# Minibinder edits against an Agaricomycetes CENP-V/GFA domain-containing protein

Target sequence: MSTQEQEPVITGGCFCGGARYEVRGKPVLSAYCHCTLCQRFNAAAFIHTIHFPASSFKWTTAEDNLQTYVVPTKPWKTRFRCKNCGVAVAGHNGRRDKRSIWGGQLDRETEGGRIKNWDIVKPSAHIFYETRMLDVNDGLSKWAGYEGDSERLG

Starting binder: QSNAERIAEAQRRIASLRQQRAVLTAQLRRVQRPQYRLQRRLRAQGLNPADNAENRRYAAEVDRLYDQIKDLDDEEFDLLREVEQLSV

Predicted complex (target, then binder):
């Protein structure tokens, strides 16, 4: 009799360790997002965004070390940051009950090494690519919106 | 509400979102074409498009349109997943 397979656990957090989390299971989405909200919020040309159902996510550090920011023009979107180091660590979409995390903050196998469980979390595409700050020639498909649901640009 | 009713409602909403997206995308292209020509002309003159008021007006409209399209796409993405889940 085979045993029931245990869901993978994915861990990550801010720069200082004051805000950390775990997520369980398979992501709903993993992509490089070039939309302007992602660019401004994360001070980045694009971000590796990974979406999970909110029920799959939990903080593993005290929540009183988190500052929340509700996006004024999109009040269903909340961003979390660590009060100690100031780093943004997660987002929440209240309309969809979805939690977003960013791949660059996930735990690595060793210092400077590969992201743990990369095969589970690796991005499948570039999304919202029309507002990109640079062309990316990495072999992944490029889409005007979400992968498979919008115009393919490359 | 039954699964069948929820699926039908979601499918009607998806169809509406796709129509709205098509309209916004067409509007976006109508703004982008003259904006691109202006930017090329300014750069050929050695000017920075960021300093040009007409280009900033175009850029603001483009930003508004992309933002609206993103909201439509976000909703459609989640509705498509909901339909899949309810159809099992």
């Amino acid at each position: 009799m085979s045993t029931q397979e245990q869901e993978p656990v994915i861990t990550g957090g801010c720069f200082c360790g004051g805000a950390r989390y775990e997520v369980r299971g398979k992501p709903v989405l993993s992509a490089y997002c070039h939309c302007t909200l992602c660019q401004r919020f994360n001070a980045a040309a694009f971000i590796h965004t990974i979406h999970f159902p909110a029920s799959s996510f939990k903080w593993t550090t005290a929540e009183d070390n988190l500052q929340t920011y509700v996006v004024p023009t999109k009040p269903w979107k909340t961003r979390f940051r660590c009060k100690n180091c100031g780093v943004a660590v997660a987002g929440h979409n209240g309309r969809r009950d979805k939690r977003s995390i960013w791949g660059g903050q996930l735990d690595r196998e060793t210092e400077g090494g590969r992201i743990k469980n990369w095969d589970i979390v690796k991005p499948s595409a570039h999304i919202f690519y029309e507002t990109r700050m640079l062309d990316v020639n990495d072999g992944l498909s490029k889409w005007a919106g979400y992968e498979g649901d919008s115009e393919r640009l490359g | 509400q039954s699964n069948a009713e929820r699926i039908a409602e979601a499918q009607r909403r998806i169809a509406s979102l796709r129509q709205q997206r098509a309209v916004l995308t067409a509007q976006l292209r109508r703004v982008q074409r003259p904006q691109y020509r202006l930017q090329r002309r300014l750069r050929a003159q050695g000017l920075n498009p960021a300093d040009n008021a007409e280009n900033r007006r175009y850029a603001a409209e483009v930003d508004r349109l992309y933002d609206q399209i993103k909201d439509l796409d976000d909703e459609e993405f989640d509705l498509l997943r909901e339909v899949e889940q309810l159809s099992v």

All structures and outcomes here are computed predictions, plausible but untested by experiment.

## Step 1: R29→Y

Q: The starting binder is the first template. What does R29→Y in its helix 1 do?

A: Predicted affinity falls sharply. R29 forms a salt bridge with target E130, whereas the tyrosine variant cannot be placed reliably. Losing the positive charge is a likely cause.

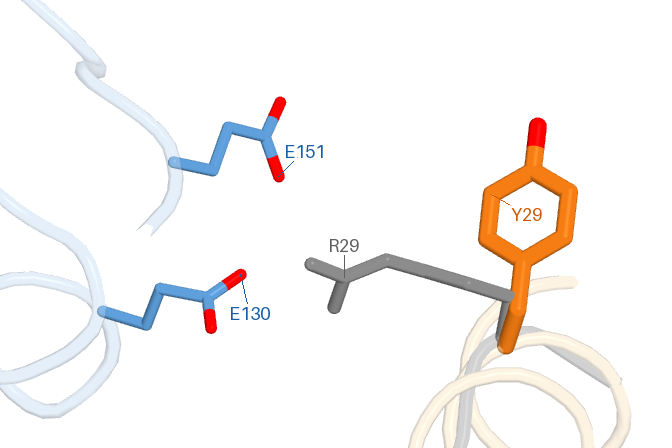
Binder R29→Y overlaid on the earlier pose near target E130 and E151, with the old side chain gray, the new orange and target residues blue. Here and below, any dashes link polar atoms that lie close in one sampled model; the text counts only contacts that most of the models share.

## Step 2: R81→L

Q: How does R81→L in binder helix 2 fare?

A: Predicted affinity rises greatly, and this becomes the template. Arginine's salt bridge with target D149 gives way to leucine packing against target V28, a nonpolar strand residue that probably suits a hydrophobic partner. Binder F77 loses its V28 contact, while binder Y66 gains a hydrogen bond to target E130.

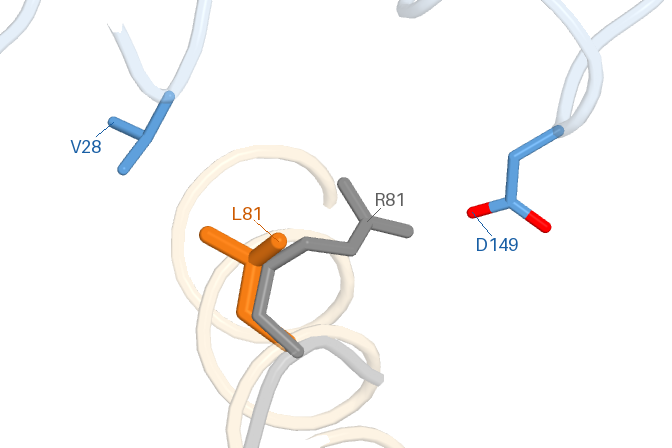
Binder R81→L with target V28 and D149.

## Step 3: D73→S

Q: What follows from D73→S in binder helix 2?

A: It is predicted to be beneficial and joins L81 in the template. Both side chains rest against target F128 and Y146, but small, neutral serine may suit these aromatic rings better than a carboxylate does. Binder R21 also gains a hydrogen bond to the backbone of target D149.

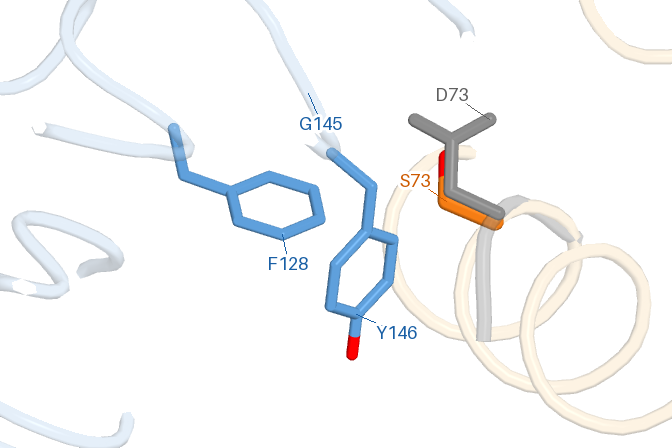
Binder D73→S with target F128, G145 and Y146.

## Step 4: V88→Q

Q: Does V88→Q at the binder's C-terminus matter?

A: The edit is predicted to be neutral, so the template stays. Neither residue keeps steady contact with the target.

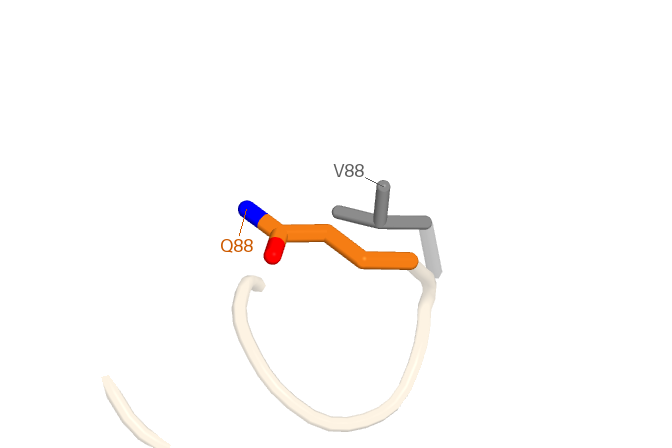
Binder V88→Q, with no target residue close enough to draw.

## Step 5: E76→W

Q: What happens with E76→W in binder helix 2?

A: The calculation strongly disfavors it. Glutamate lies against target D149 despite their like charges, and tryptophan keeps that contact without the repulsion. The contacts do not explain the loss.

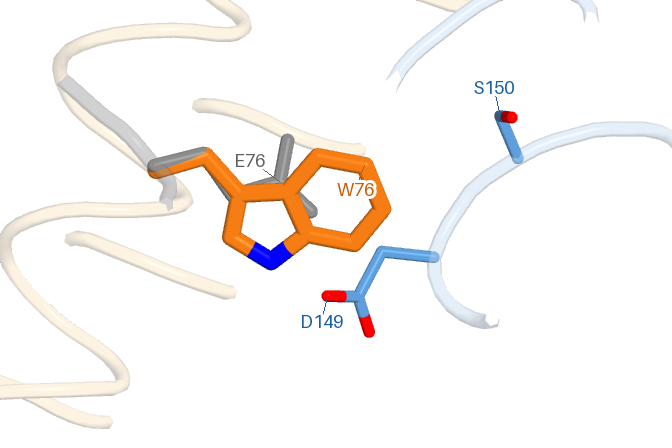
Binder E76→W with target D149 and S150.

## Step 6: D78→Q

Q: D78→Q puts an amide in binder helix 2. With what result?

A: It is expected to reduce affinity greatly. Aspartate hydrogen-bonds to target N93, leans on target R96 and pairs with target K98. Glutamine holds no lasting contact and the binder sits differently, suggesting that this basic patch needs a short acid.

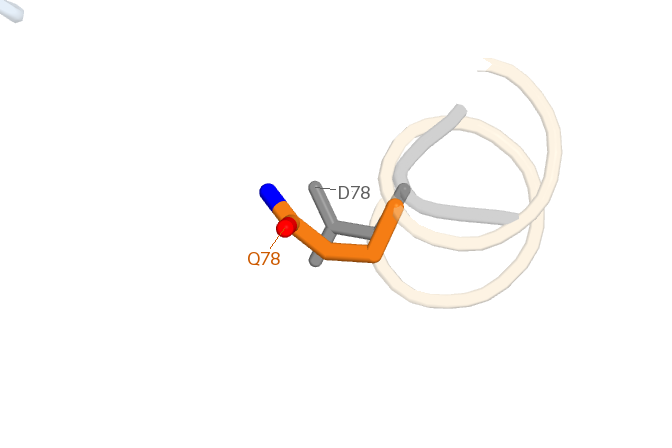
Binder D78→Q, with the old binder overlaid on the new pose.

## Step 7: R21→K

Q: How does R21→K in binder helix 1 compare?

A: Predicted affinity holds level, and R21 stays. Arginine makes a salt bridge and a backbone hydrogen bond with target D149, which lysine only grazes. Those bonds appear to add little.

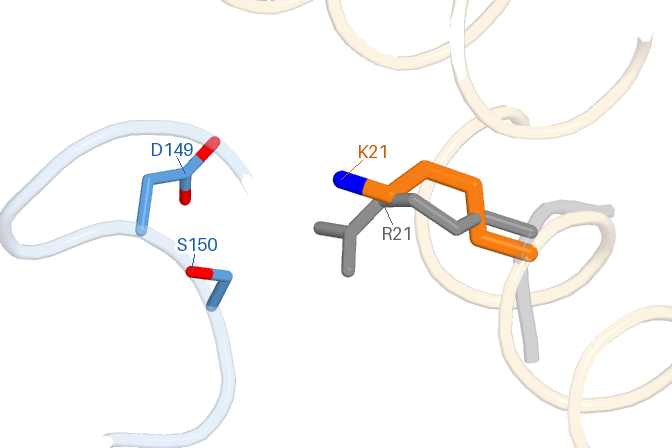
Binder R21→K with target D149 and S150.

## Step 8: F77→E

Q: What does F77→E do in binder helix 2?

A: It is predicted to be highly deleterious. Phenylalanine packs against target L29 and Y146, and with glutamate no reliable binding arrangement emerges. A charge probably suits this largely nonpolar surface poorly.

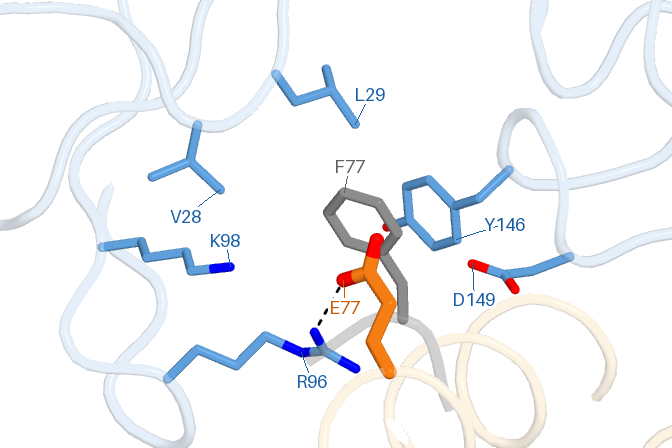
Binder F77→E with target residues including V28, L29 and Y146.

## Step 9: Y66→R

Q: What is the effect of Y66→R in binder helix 2?

A: The variant matches the template in silico and is not adopted. Tyrosine hydrogen-bonds to target E130 and lies against both it and target T131. Arginine keeps only the T131 packing, which may be enough.

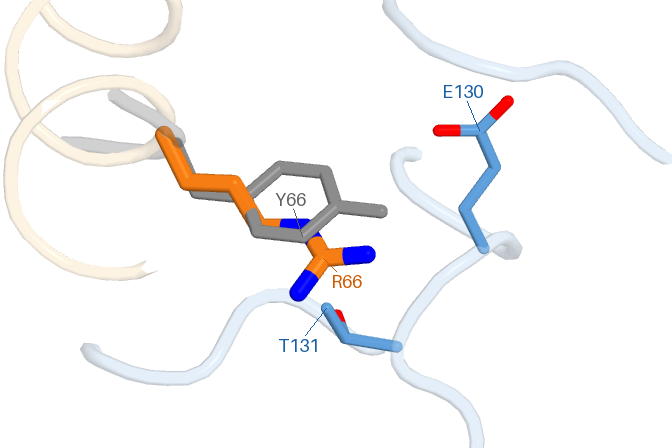
Binder Y66→R with target E130 and T131.

## Step 10: D71→V

Q: How does the binder respond to D71→V in helix 2?

A: Predicted affinity falls steeply. Aspartate forms a salt bridge with target K74, while valine finds no stable partner and the pose changes. The charge pair probably helps position the helix.

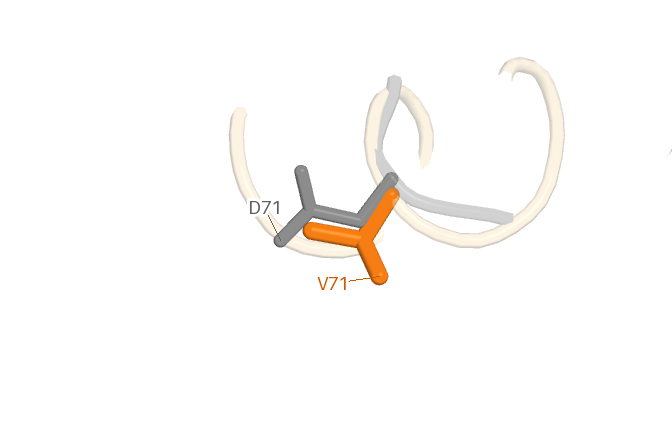
Binder D71→V, with the old binder overlaid on the new pose.

## Step 11: F77→W

Q: F77→W enlarges a ring in binder helix 2. What follows?

A: It underperforms badly in silico. Tryptophan still meets target L29 and Y146, but binder Y66 loses its packing with target E130, binder D78 its hydrogen bond to target N93, and binder E82 its salt bridge with target R96. The extra bulk may disturb the surrounding fit.

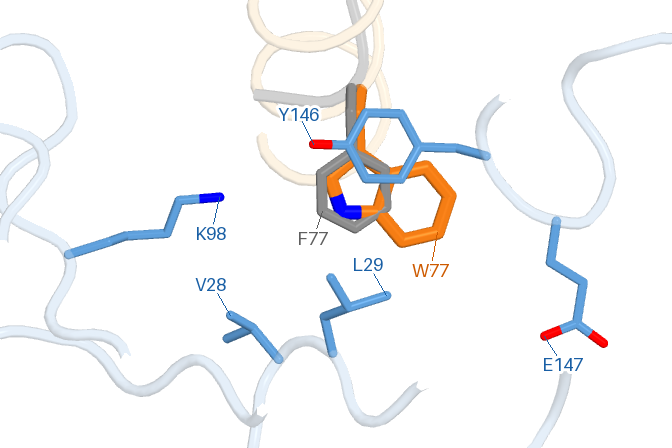
Binder F77→W with target residues including L29, K98 and Y146.

## Step 12: R21→N

Q: What does R21→N in binder helix 1 change?

A: The calculation favors neither version, and R21 remains. Asparagine gives up both bonds to target D149, while binder D71 gains packing against target K74. As with lysine, those bonds seem dispensable.

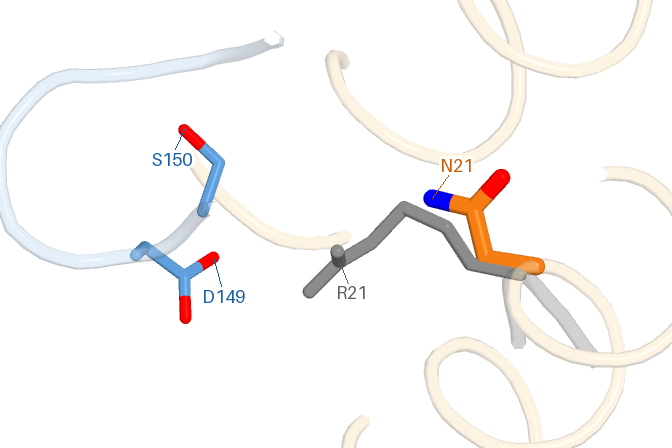
Binder R21→N with target D149 and S150.

## Step 13: E76→R

Q: E76→R reverses a charge in binder helix 2. How does it fare?

A: It is predicted to be neutral and is not carried forward. Repulsion from target D149 becomes a salt bridge, and binder D71 gains packing against target K74. However, binder R18 and E82 lose their bridges to target D149 and R96, respectively, perhaps cancelling the gain.

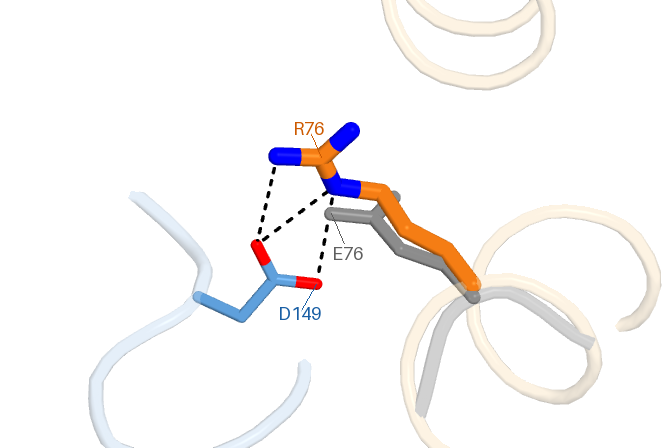
Binder E76→R with target D149.

## Step 14: F77→V

Q: What comes of F77→V in binder helix 2?

A: The edit is heavily disfavored by the calculation. Valine loses the ring's contacts with target L29 and Y146, probably because it is too short. The pose shifts, costing binder R18 its bridge to target D149, and binder Y66 and K70 their packing with target E130 and C35.

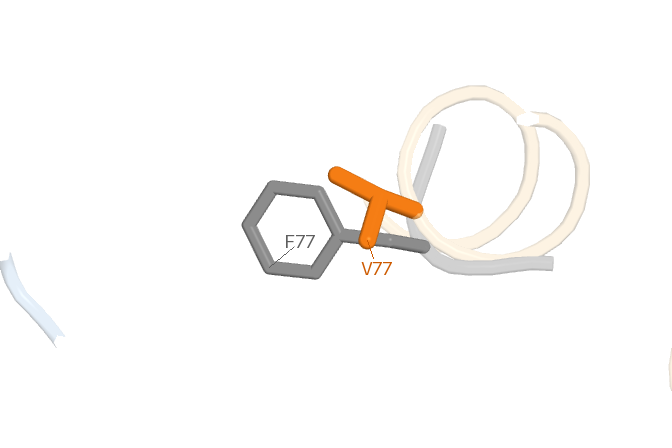
Binder F77→V, with the old binder overlaid on the new pose.

## Step 15: L81→I

Q: Does L81→I in binder helix 2 make a difference?

A: Predicted affinity is about the same, so leucine stays. Isoleucine only brushes target V28, where leucine packs. Having a nonpolar residue instead of arginine may matter more than exact fit.

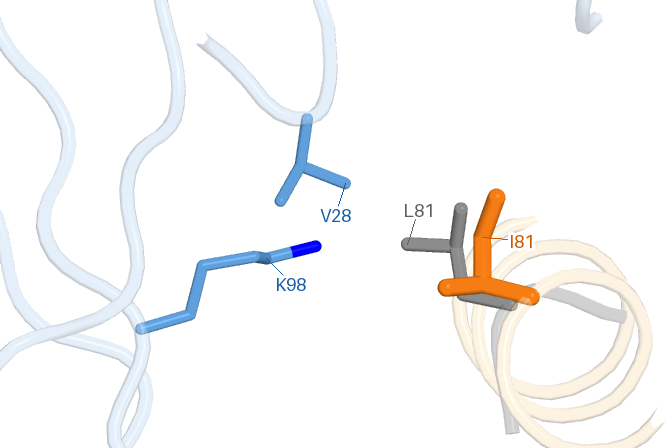
Binder L81→I with target V28 and K98.

## Step 16: Y66→S

Q: How does Y66→S in binder helix 2 turn out?

A: It is expected to reduce affinity substantially. Serine loses tyrosine's contacts with target E130 and scarcely reaches target T36 and T131. Elsewhere, polar contacts rearrange: binder D78, for example, trades bonds to target N93 and K98 for a bridge to R96. Since arginine is tolerated here, reaching T131 may be what counts.

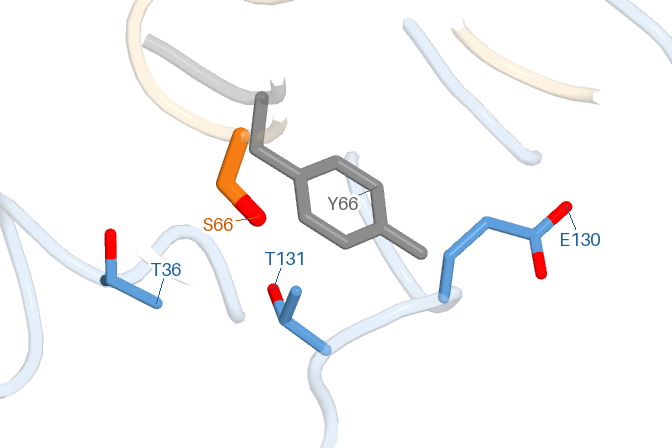
Binder Y66→S with target T36, E130 and T131.

## Step 17: R29→L

Q: What happens with R29→L in binder helix 1?

A: It is predicted to be strongly deleterious. The salt bridge with target E130 disappears, and in a different pose leucine just skims target T68 and V70. Like the tyrosine result, this suggests that the charge pair anchors the binder.

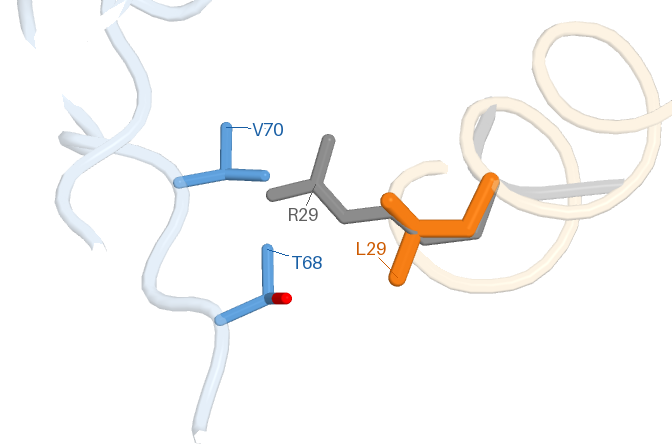
Binder R29→L near target T68 and V70, with the old binder overlaid on the new pose.

## The design with R81→L and D73→S

The best design carries these two edits and far outperforms the start in silico.

Final binder: QSNAERIAEAQRRIASLRQQRAVLTAQLRRVQRPQYRLQRRLRAQGLNPADNAENRRYAAEVDRLYDQIKDLSDEEFDLLLEVEQLSV

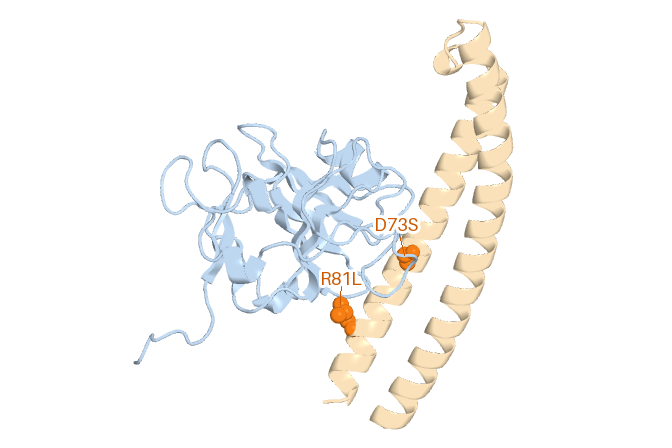
The final complex, with the target pale blue, the binder pale orange, and binder S73 and L81 as orange spheres.

## What this target wants from a binder

The predictions favor a nonpolar patch on binder helix 2: F77 against target L29 and Y146, and leucine or isoleucine at 81 near target V28. Nearby, they prefer serine to aspartate at binder 73, beside target F128 and Y146.

They also favor complementary charges, with binder R29 facing target E130, binder D71 facing target K74, and binder D78 facing target R96 and K98. Binder position 66 appears to need a long side chain, such as tyrosine or arginine, that reaches target T131. Binder positions 21 and 88 tolerate the edits tried.

In the binder, the predictions argue against removing the charge at 29, 71 or 78, shortening 66 to serine, placing tryptophan at 76, or making F77 smaller, larger or charged.